Designing a minibinder against an FMN reductase

How can a small helical protein cover a surface where hydrophobic side chains lie among aspartates and exposed backbone? Nonpolar groups favor burial, while polar groups that lose their water need new partners. This is the problem posed by a site on an FMN reductase from Alphaproteobacteria.

The target sequence, which may be a single domain of the protein: MKCLAISGSVRKGSTNTALLEAVARLAAPDIDITLYDGIQSLPIFSPDLGDENTPQIVLDFAAQVGEADGLIFSSPEYVHSLPGGLKNAIDWLVPRLELVDKPVALIHASHRGDLMLDTLRDVLQTVTGNYDEENFLRFNLMNLSPPEIFETLSKPDNADQIRQFLNRLNCYIQQRKNPQKAGF

The starting binder, 72 residues long, with two helices facing the target: SEELREALRAFEVARKSFAATFAKILAVEAEIEARGGRGTEGLRAELEALKGEFRVKRDRIIAIKRRIERLQ

Predicted complex (target, then binder):
Amino acid sequence: MKCLAISGSVRKGSTNTALLEAVARLAAPDIDITLYDGIQSLPIFSPDLGDENTPQIVLDFAAQVGEADGLIFSSPEYVHSLPGGLKNAIDWLVPRLELVDKPVALIHASHRGDLMLDTLRDVLQTVTGNYDEENFLRFNLMNLSPPEIFETLSKPDNADQIRQFLNRLNCYIQQRKNPQKAGF
Amino acid sequence: SEELREALRAFEVARKSFAATFAKILAVEAEIEARGGRGTEGLRAELEALKGEFRVKRDRIIAIKRRIERLQ
Repeated sequence: MKCLAISGSVRKGSTNTALLEAVARLAAPDIDITLYDGIQSLPIFSPDLGDENTPQIVLDFAAQVGEADGLIFSSPEYVHSLPGGLKNAIDWLVPRLELVDKPVALIHASHRGDLMLDTLRDVLQTVTGNYDEENFLRFNLMNLSPPEIFETLSKPDNADQIRQFLNRLNCYIQQRKNPQKAGF
Repeated sequence: SEELREALRAFEVARKSFAATFAKILAVEAEIEARGGRGTEGLRAELEALKGEFRVKRDRIIAIKRRIERLQ
């Protein structure tokens, strides 16, 4: 299984980015998880720049989405909503076909942010039609540094929850691709 | 195969129609924002109709995309 992890934060060392980095390290080598780190470099979405005029950085982003078996999102809450950079990234993908029907799941780094989570769930289901809504993992990692986040998530109980989250996502991906095999 | 080529053509037509609906949604949302939410009842009704179209067209694209995957 090959996943692309997308942080809604553009700031290096953010809690959400550190969470996804830790998940990727703990999944290796069994599950290939790559972080997309270009969110802040995406131009502001314009419908006029679709098709043949799509910027190359957007094409590169879309290619990474297309090559992934599934997407894992983690996002902070800004003013009870999605960060503008994350919304912009999703907007670039909407008129494209790499995101449609793409299996997606959420992981969250805070005991707060329920309004953002409800919005993000609705957006992901609306644009992909393939949000794994039964598979959600939440940690309270607020006020931890990136090294402390990795140490916390490496503890046996947390590492096991991460493994189970990833295994559920893998099963979700496989069942949607091969429904006849799921009943063997 | 001819079935795959036809599915790819249908996919491109459906993608363009879907993108056009998305652009209309963004334009209506921008107009609602520009008015500060006042006098926007007709625009909000239009927005809900467009969101309905968006979901129908998304489901059509999902079906075509899955057909392409089966043909490959």

All structures and outcomes here are computed, so better and poorer reflect predictions about the interface and not measured affinities.

1. What happens when isoleucine 62, in the binder's second helix, changes to asparagine? Predicted affinity decreases. Ile62 rests against the target's Val100 and Asp101, and a polar amide is probably a poorer cover for the valine. The variant cannot be placed reliably on the target, so its contacts are unknown. Ile62 stays.

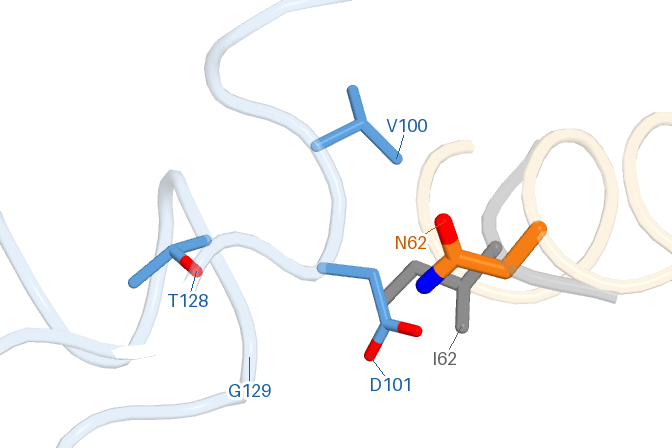
Isoleucine 62 to asparagine, with the old side chain in gray, the new one in orange, and the target's Val100, Asp101, Thr128 and Gly129 in blue. These views use one predicted model apiece and draw its polar contacts as dashes; the text follows the consensus of the predictions, so the two can differ.

2. How does the design fare with arginine 58 to asparagine, also in the second helix? It is far less likely to bind, by the model. Arg58 hydrogen-bonds to the backbone of the target's Gln125 and Thr126 and lies against its Gly129. Asparagine may be too short to do likewise, though no dependable complex emerges to show this. The mutation is dropped.

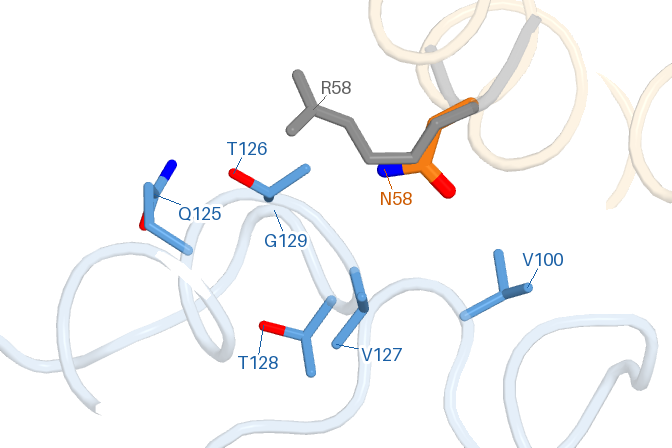
Arginine 58 to asparagine, with the target's Val100 and Gln125 through Gly129.

3. What follows from pairing alanine 23 to methionine in the first helix with arginine 66 to histidine in the second? Predicted affinity is about the same. Ala23 only grazes the target's Pro47, whereas Met23 lies against both Pro47 and Pro95. His66 replaces a salt bridge to the target's Asp101 with a hydrogen bond and removes a positive charge near its Arg176. Gains and losses may cancel, and neither mutation is kept.

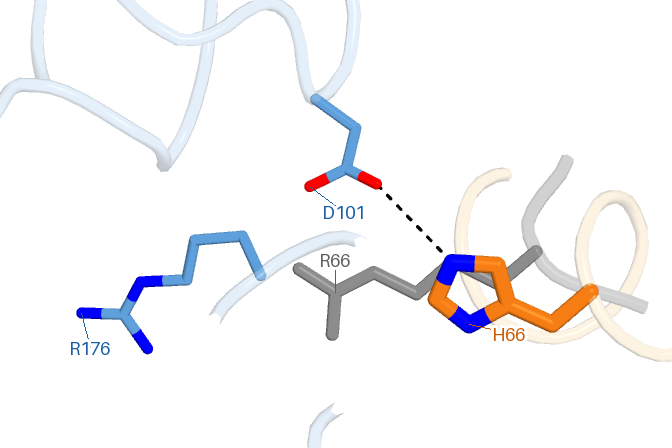
Arginine 66 to histidine, with the target's Asp101 and Arg176.

4. What is the effect of lysine 24 to arginine, in the first helix? The variant is about as likely to bind, by the model. Neither side chain makes lasting contact with the target, and both are positive, which probably explains the lack of change. Lys24 remains.

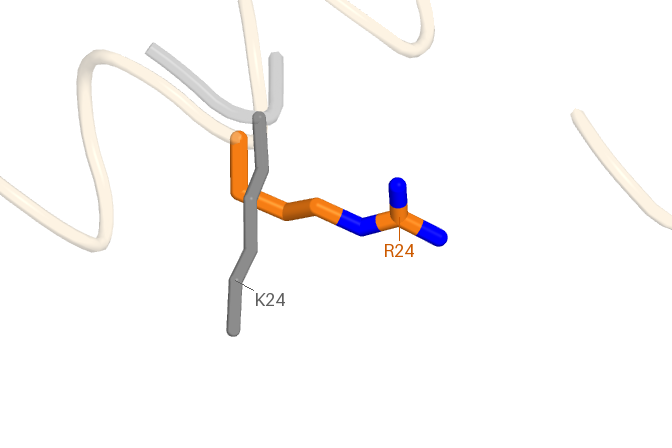
Lysine 24 to arginine, with no target residue near enough to draw.

5. What if phenylalanine 22 in the first helix and lysine 65 in the second both change to leucine? The result is a much poorer predicted binder. Phe22 nestles among the target's Phe45, Asp91, Val94 and Pro95, while Lys65 hydrogen-bonds to the backbone of its Val100. Leucine offers neither a broad ring nor a side-chain donor, so either loss could matter. The variant's placement is uncertain, and both mutations are discarded.

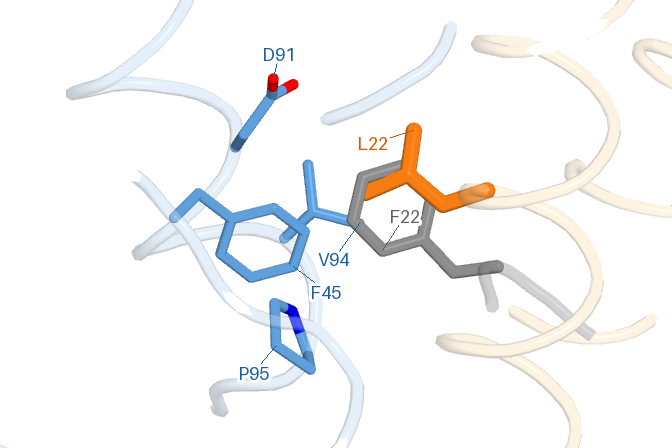
Phenylalanine 22 to leucine, with the target's Phe45, Asp91, Val94 and Pro95.

6. How does phenylalanine 22 to tyrosine fare alongside isoleucine 61 to valine, in the second helix? Predicted affinity increases. Tyr22 still lies against the target's Asp91 and Val94, gives up Phe45 and Pro95, and gains hydrogen bonds to Lys87 and Asp91. Val61 touches the target's Val100, where Ile61 touched Leu97. The binder's Arg15 also shifts from the target's Leu97 to Pro95 and Arg96, hydrogen-bonding to the Pro95 backbone. A ring tipped with a hydroxyl plausibly suits this partly charged patch, but neither mutation is tested alone. Both enter the best design so far.

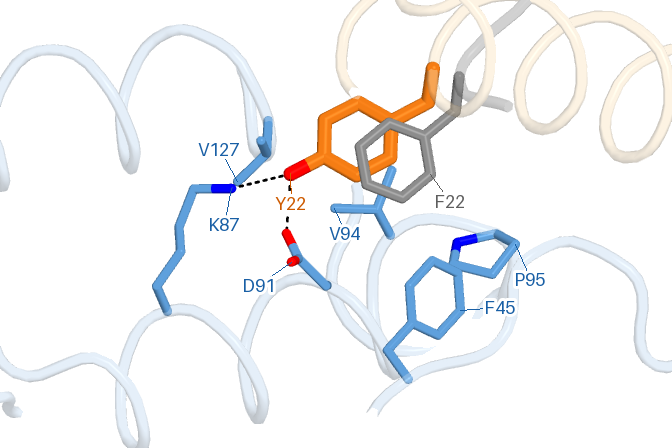
Phenylalanine 22 to tyrosine, with the target's Phe45, Lys87, Asp91, Val94, Pro95 and Val127.

7. What does arginine 58 to histidine do? It is expected to hurt greatly. His58 contacts the target's Val127 and Thr128 and hydrogen-bonds to the Val127 backbone, but arginine's bonds to Gln125 and Thr126 are gone. The binder's Arg15, Phe54 and Ile62 also lose touch with the target's Arg96, Val127 and Val100, respectively. The new contacts apparently fail to make up for these losses, and Arg58 stays.

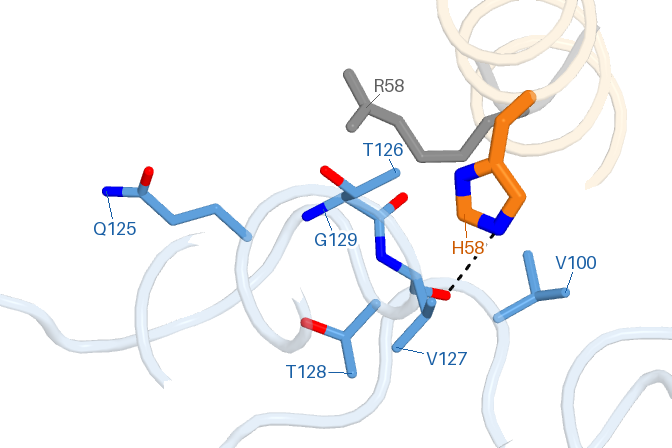
Arginine 58 to histidine, with the target's Val100 and Gln125 through Gly129.

8. What comes of alanine 23 to valine? Predicted affinity holds about level. Val23 sits more fully against the target's Pro47, and the binder's Arg15 regains the target's Leu97. As in step 3, extra hydrophobic contact here seems to add little. Ala23 is retained.

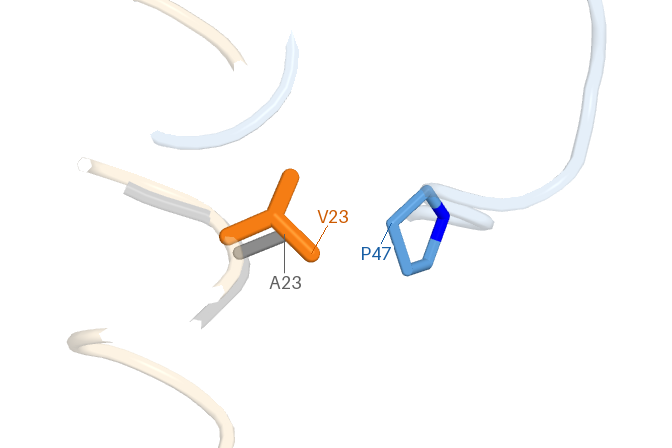
Alanine 23 to valine, with the target's Pro47.

9. What happens with phenylalanine 18 to lysine, in the first helix? The design is more likely to bind, by the model. Phe18 leans on the target's Val94, whereas Lys18 hydrogen-bonds to that residue's backbone. The binder's Arg15 trades packing against the target's Pro95 for Leu97, and the binder's Lys65 loses a bond to the Leu97 backbone. An amine suits an exposed carbonyl, although removing the bulky ring could be what matters. Lys18 is carried forward.

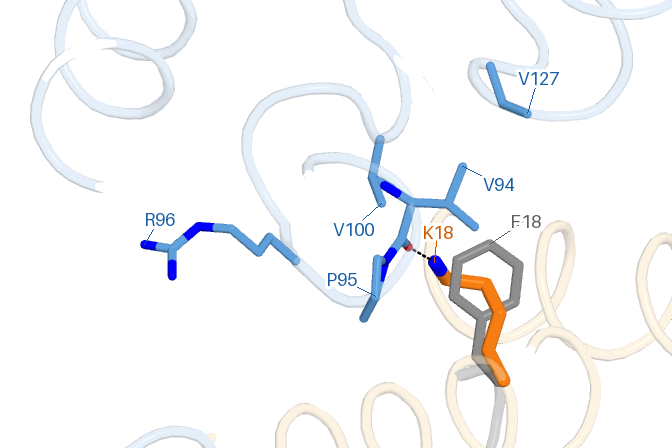
Phenylalanine 18 to lysine, with the target's Val94, Pro95, Arg96, Val100 and Val127.

10. How do arginine 15 to aspartate and tyrosine 22 to arginine, both in the first helix, fare together? Predicted affinity decreases sharply. Arg15 forms a salt bridge with the target's Asp51, which aspartate would tend to repel. Arginine at binder position 22 removes the ring and could bring positive charge near the target's Lys87. With no trustworthy model of this complex, either explanation is tentative. Neither mutation is kept.

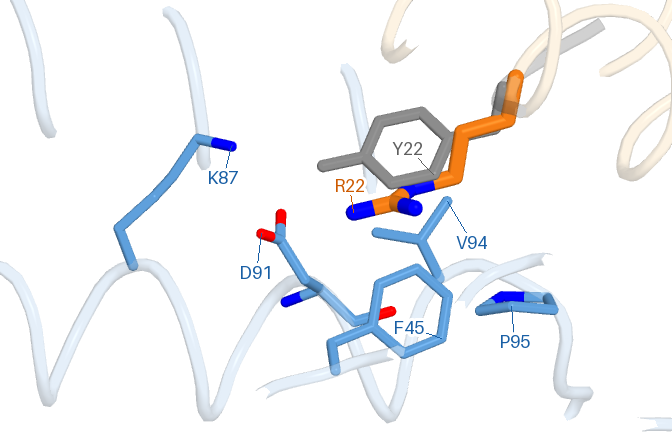
Tyrosine 22 to arginine, with the variant superimposed on the earlier design's pose and the target's Phe45, Lys87, Asp91, Val94 and Pro95 drawn.

11. What about arginine 55 to methionine, in the second helix? It is expected neither to help nor to hurt. Both side chains merely brush the target's Thr126, suggesting that this position contributes little. Arg55 remains.

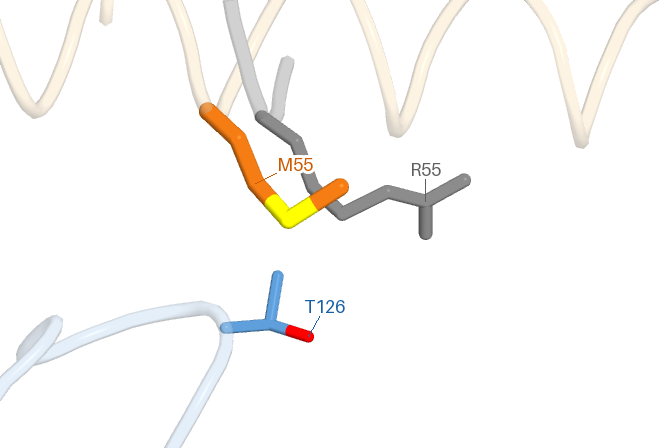
Arginine 55 to methionine, with the target's Thr126.

12. What follows from phenylalanine 11 to leucine, in the first helix? This gives a better predicted binder. Both side chains rest on the target's Leu97, but the binder's Lys65 now recovers its bond to the Leu97 backbone and also lies against the target's Val100. A smaller hydrophobic side chain may let the helices settle more snugly. Leu11 joins the best design so far.

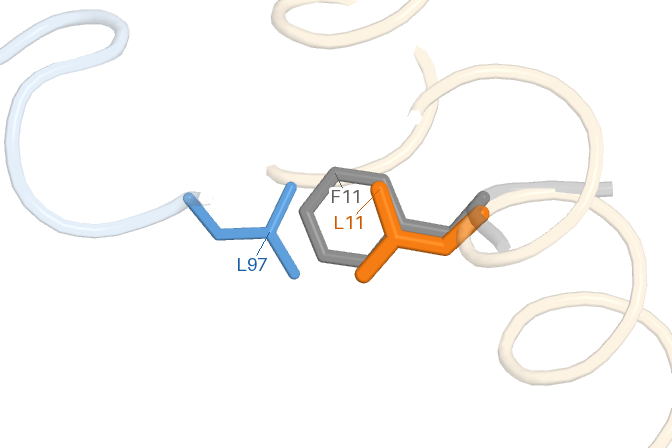
Phenylalanine 11 to leucine, with the target's Leu97.

13. What if leucine 11 to methionine is combined with arginine 58 to aspartate? Predicted affinity is essentially unchanged. Met11 keeps contact with the target's Leu97, while Asp58 loses arginine's backbone bonds and only skims the surface. Elsewhere, the binder's Lys51 gains a salt bridge to the target's Asp122, and the binder's Arg15 and Tyr22 add contacts while its Ile62 and Lys65 lose some. These shifts may compensate for losing Arg58, though the contacts do not fully explain the contrast with steps 2 and 7. Neither mutation is adopted.

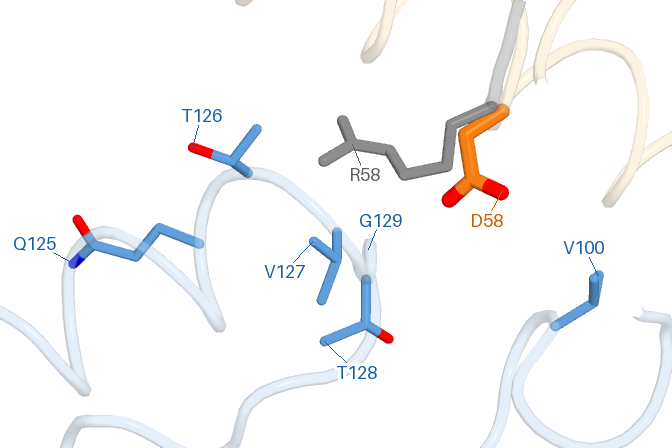
Arginine 58 to aspartate, with the target's Val100 and Gln125 through Gly129.

14. How does the design respond to lysine 18 to proline with arginine 55 to lysine? It is a comparable predicted binder. Pro18 loses the bond to the target's Val94 and makes no consistent contact. Meanwhile, the binder's Lys55 and Phe54 settle against the target's Thr126 and Val127, respectively, and the binder's Lys51 pairs with the target's Asp122. Either these gains offset the loss, or step 9 owes more to removing phenylalanine than to adding a bond. Proline usually strains a helix, yet no net cost appears here. Both mutations are set aside.

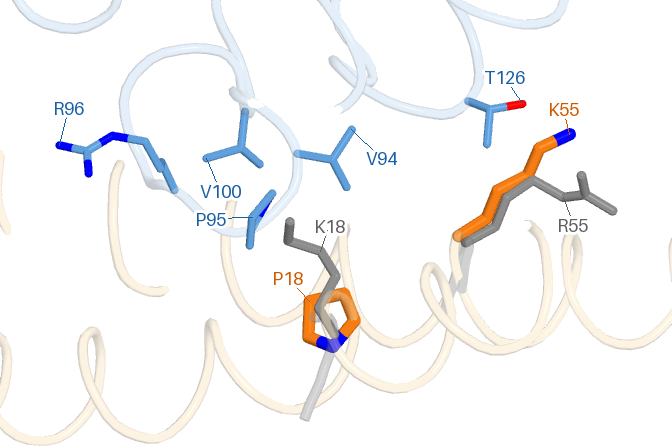
Lysine 18 to proline and arginine 55 to lysine, with the target's Val94, Pro95, Arg96, Val100 and Thr126.

15. What is the effect of arginine 66 to tyrosine? Predicted affinity stays much the same. Arginine's salt bridge to the target's Asp101 disappears, along with its like-charge approach to Arg176. Tyr66 instead hydrogen-bonds to the backbone of the target's Arg176 and touches Pro179. The binder's Lys18 and Ala23 gain contacts, while its Lys65 lets go of the target's Val100. The exchange appears even, and Arg66 stays.

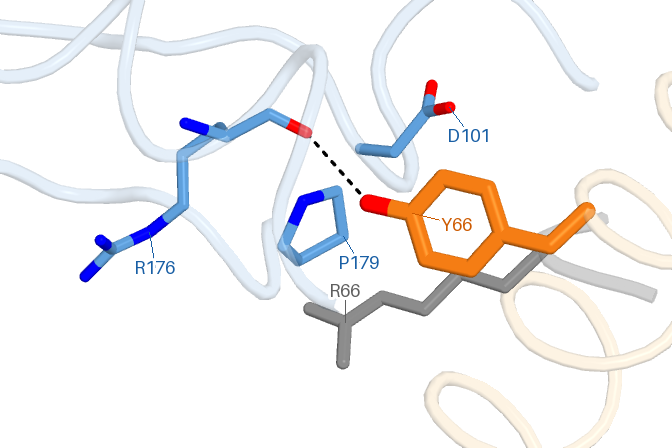
Arginine 66 to tyrosine, with the target's Asp101, Arg176 and Pro179.

The best design overall comes from step 12 and is a far better predicted binder than the start, with a confidently modelled interface. It carries phenylalanine 11 to leucine, phenylalanine 18 to lysine, phenylalanine 22 to tyrosine and isoleucine 61 to valine.

Its sequence: SEELREALRALEVARKSKAATYAKILAVEAEIEARGGRGTEGLRAELEALKGEFRVKRDRVIAIKRRIERLQ

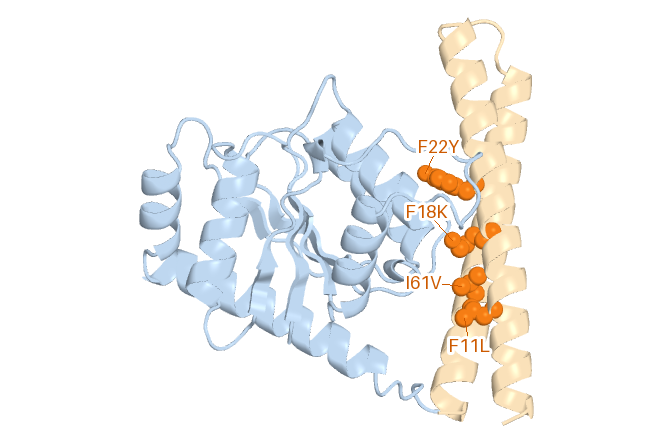
The whole final complex, with the target in pale blue, the binder in pale orange and the side chains that differ from the start as orange spheres.

The predictions favor a binder that covers the target's Val94, Leu97 and Val100 while offering hydrogen bonds to nearby backbone and charged groups. On the binder's first helix, they favor leucine over phenylalanine at position 11 and lysine over phenylalanine at 18. The preferred design also has a positive Arg15 facing the target's Asp51, and an aromatic Tyr22 bonding to the target's Lys87 and Asp91, though these positions are only tested in paired mutations. On the second helix, hydrophobic Phe54, Val61 and Ile62 supply packing, while the long donors Arg58 and Lys65 reach the target's backbone.

The predictions disfavor asparagine at binder position 62 and asparagine or histidine at 58, although aspartate at 58 is tolerated alongside Met11. They also disfavor leucines at 22 and 65 together, and aspartate at 15 with arginine at 22. The mutations tried at binder positions 23, 24, 55 and 66 leave predicted affinity about where it is.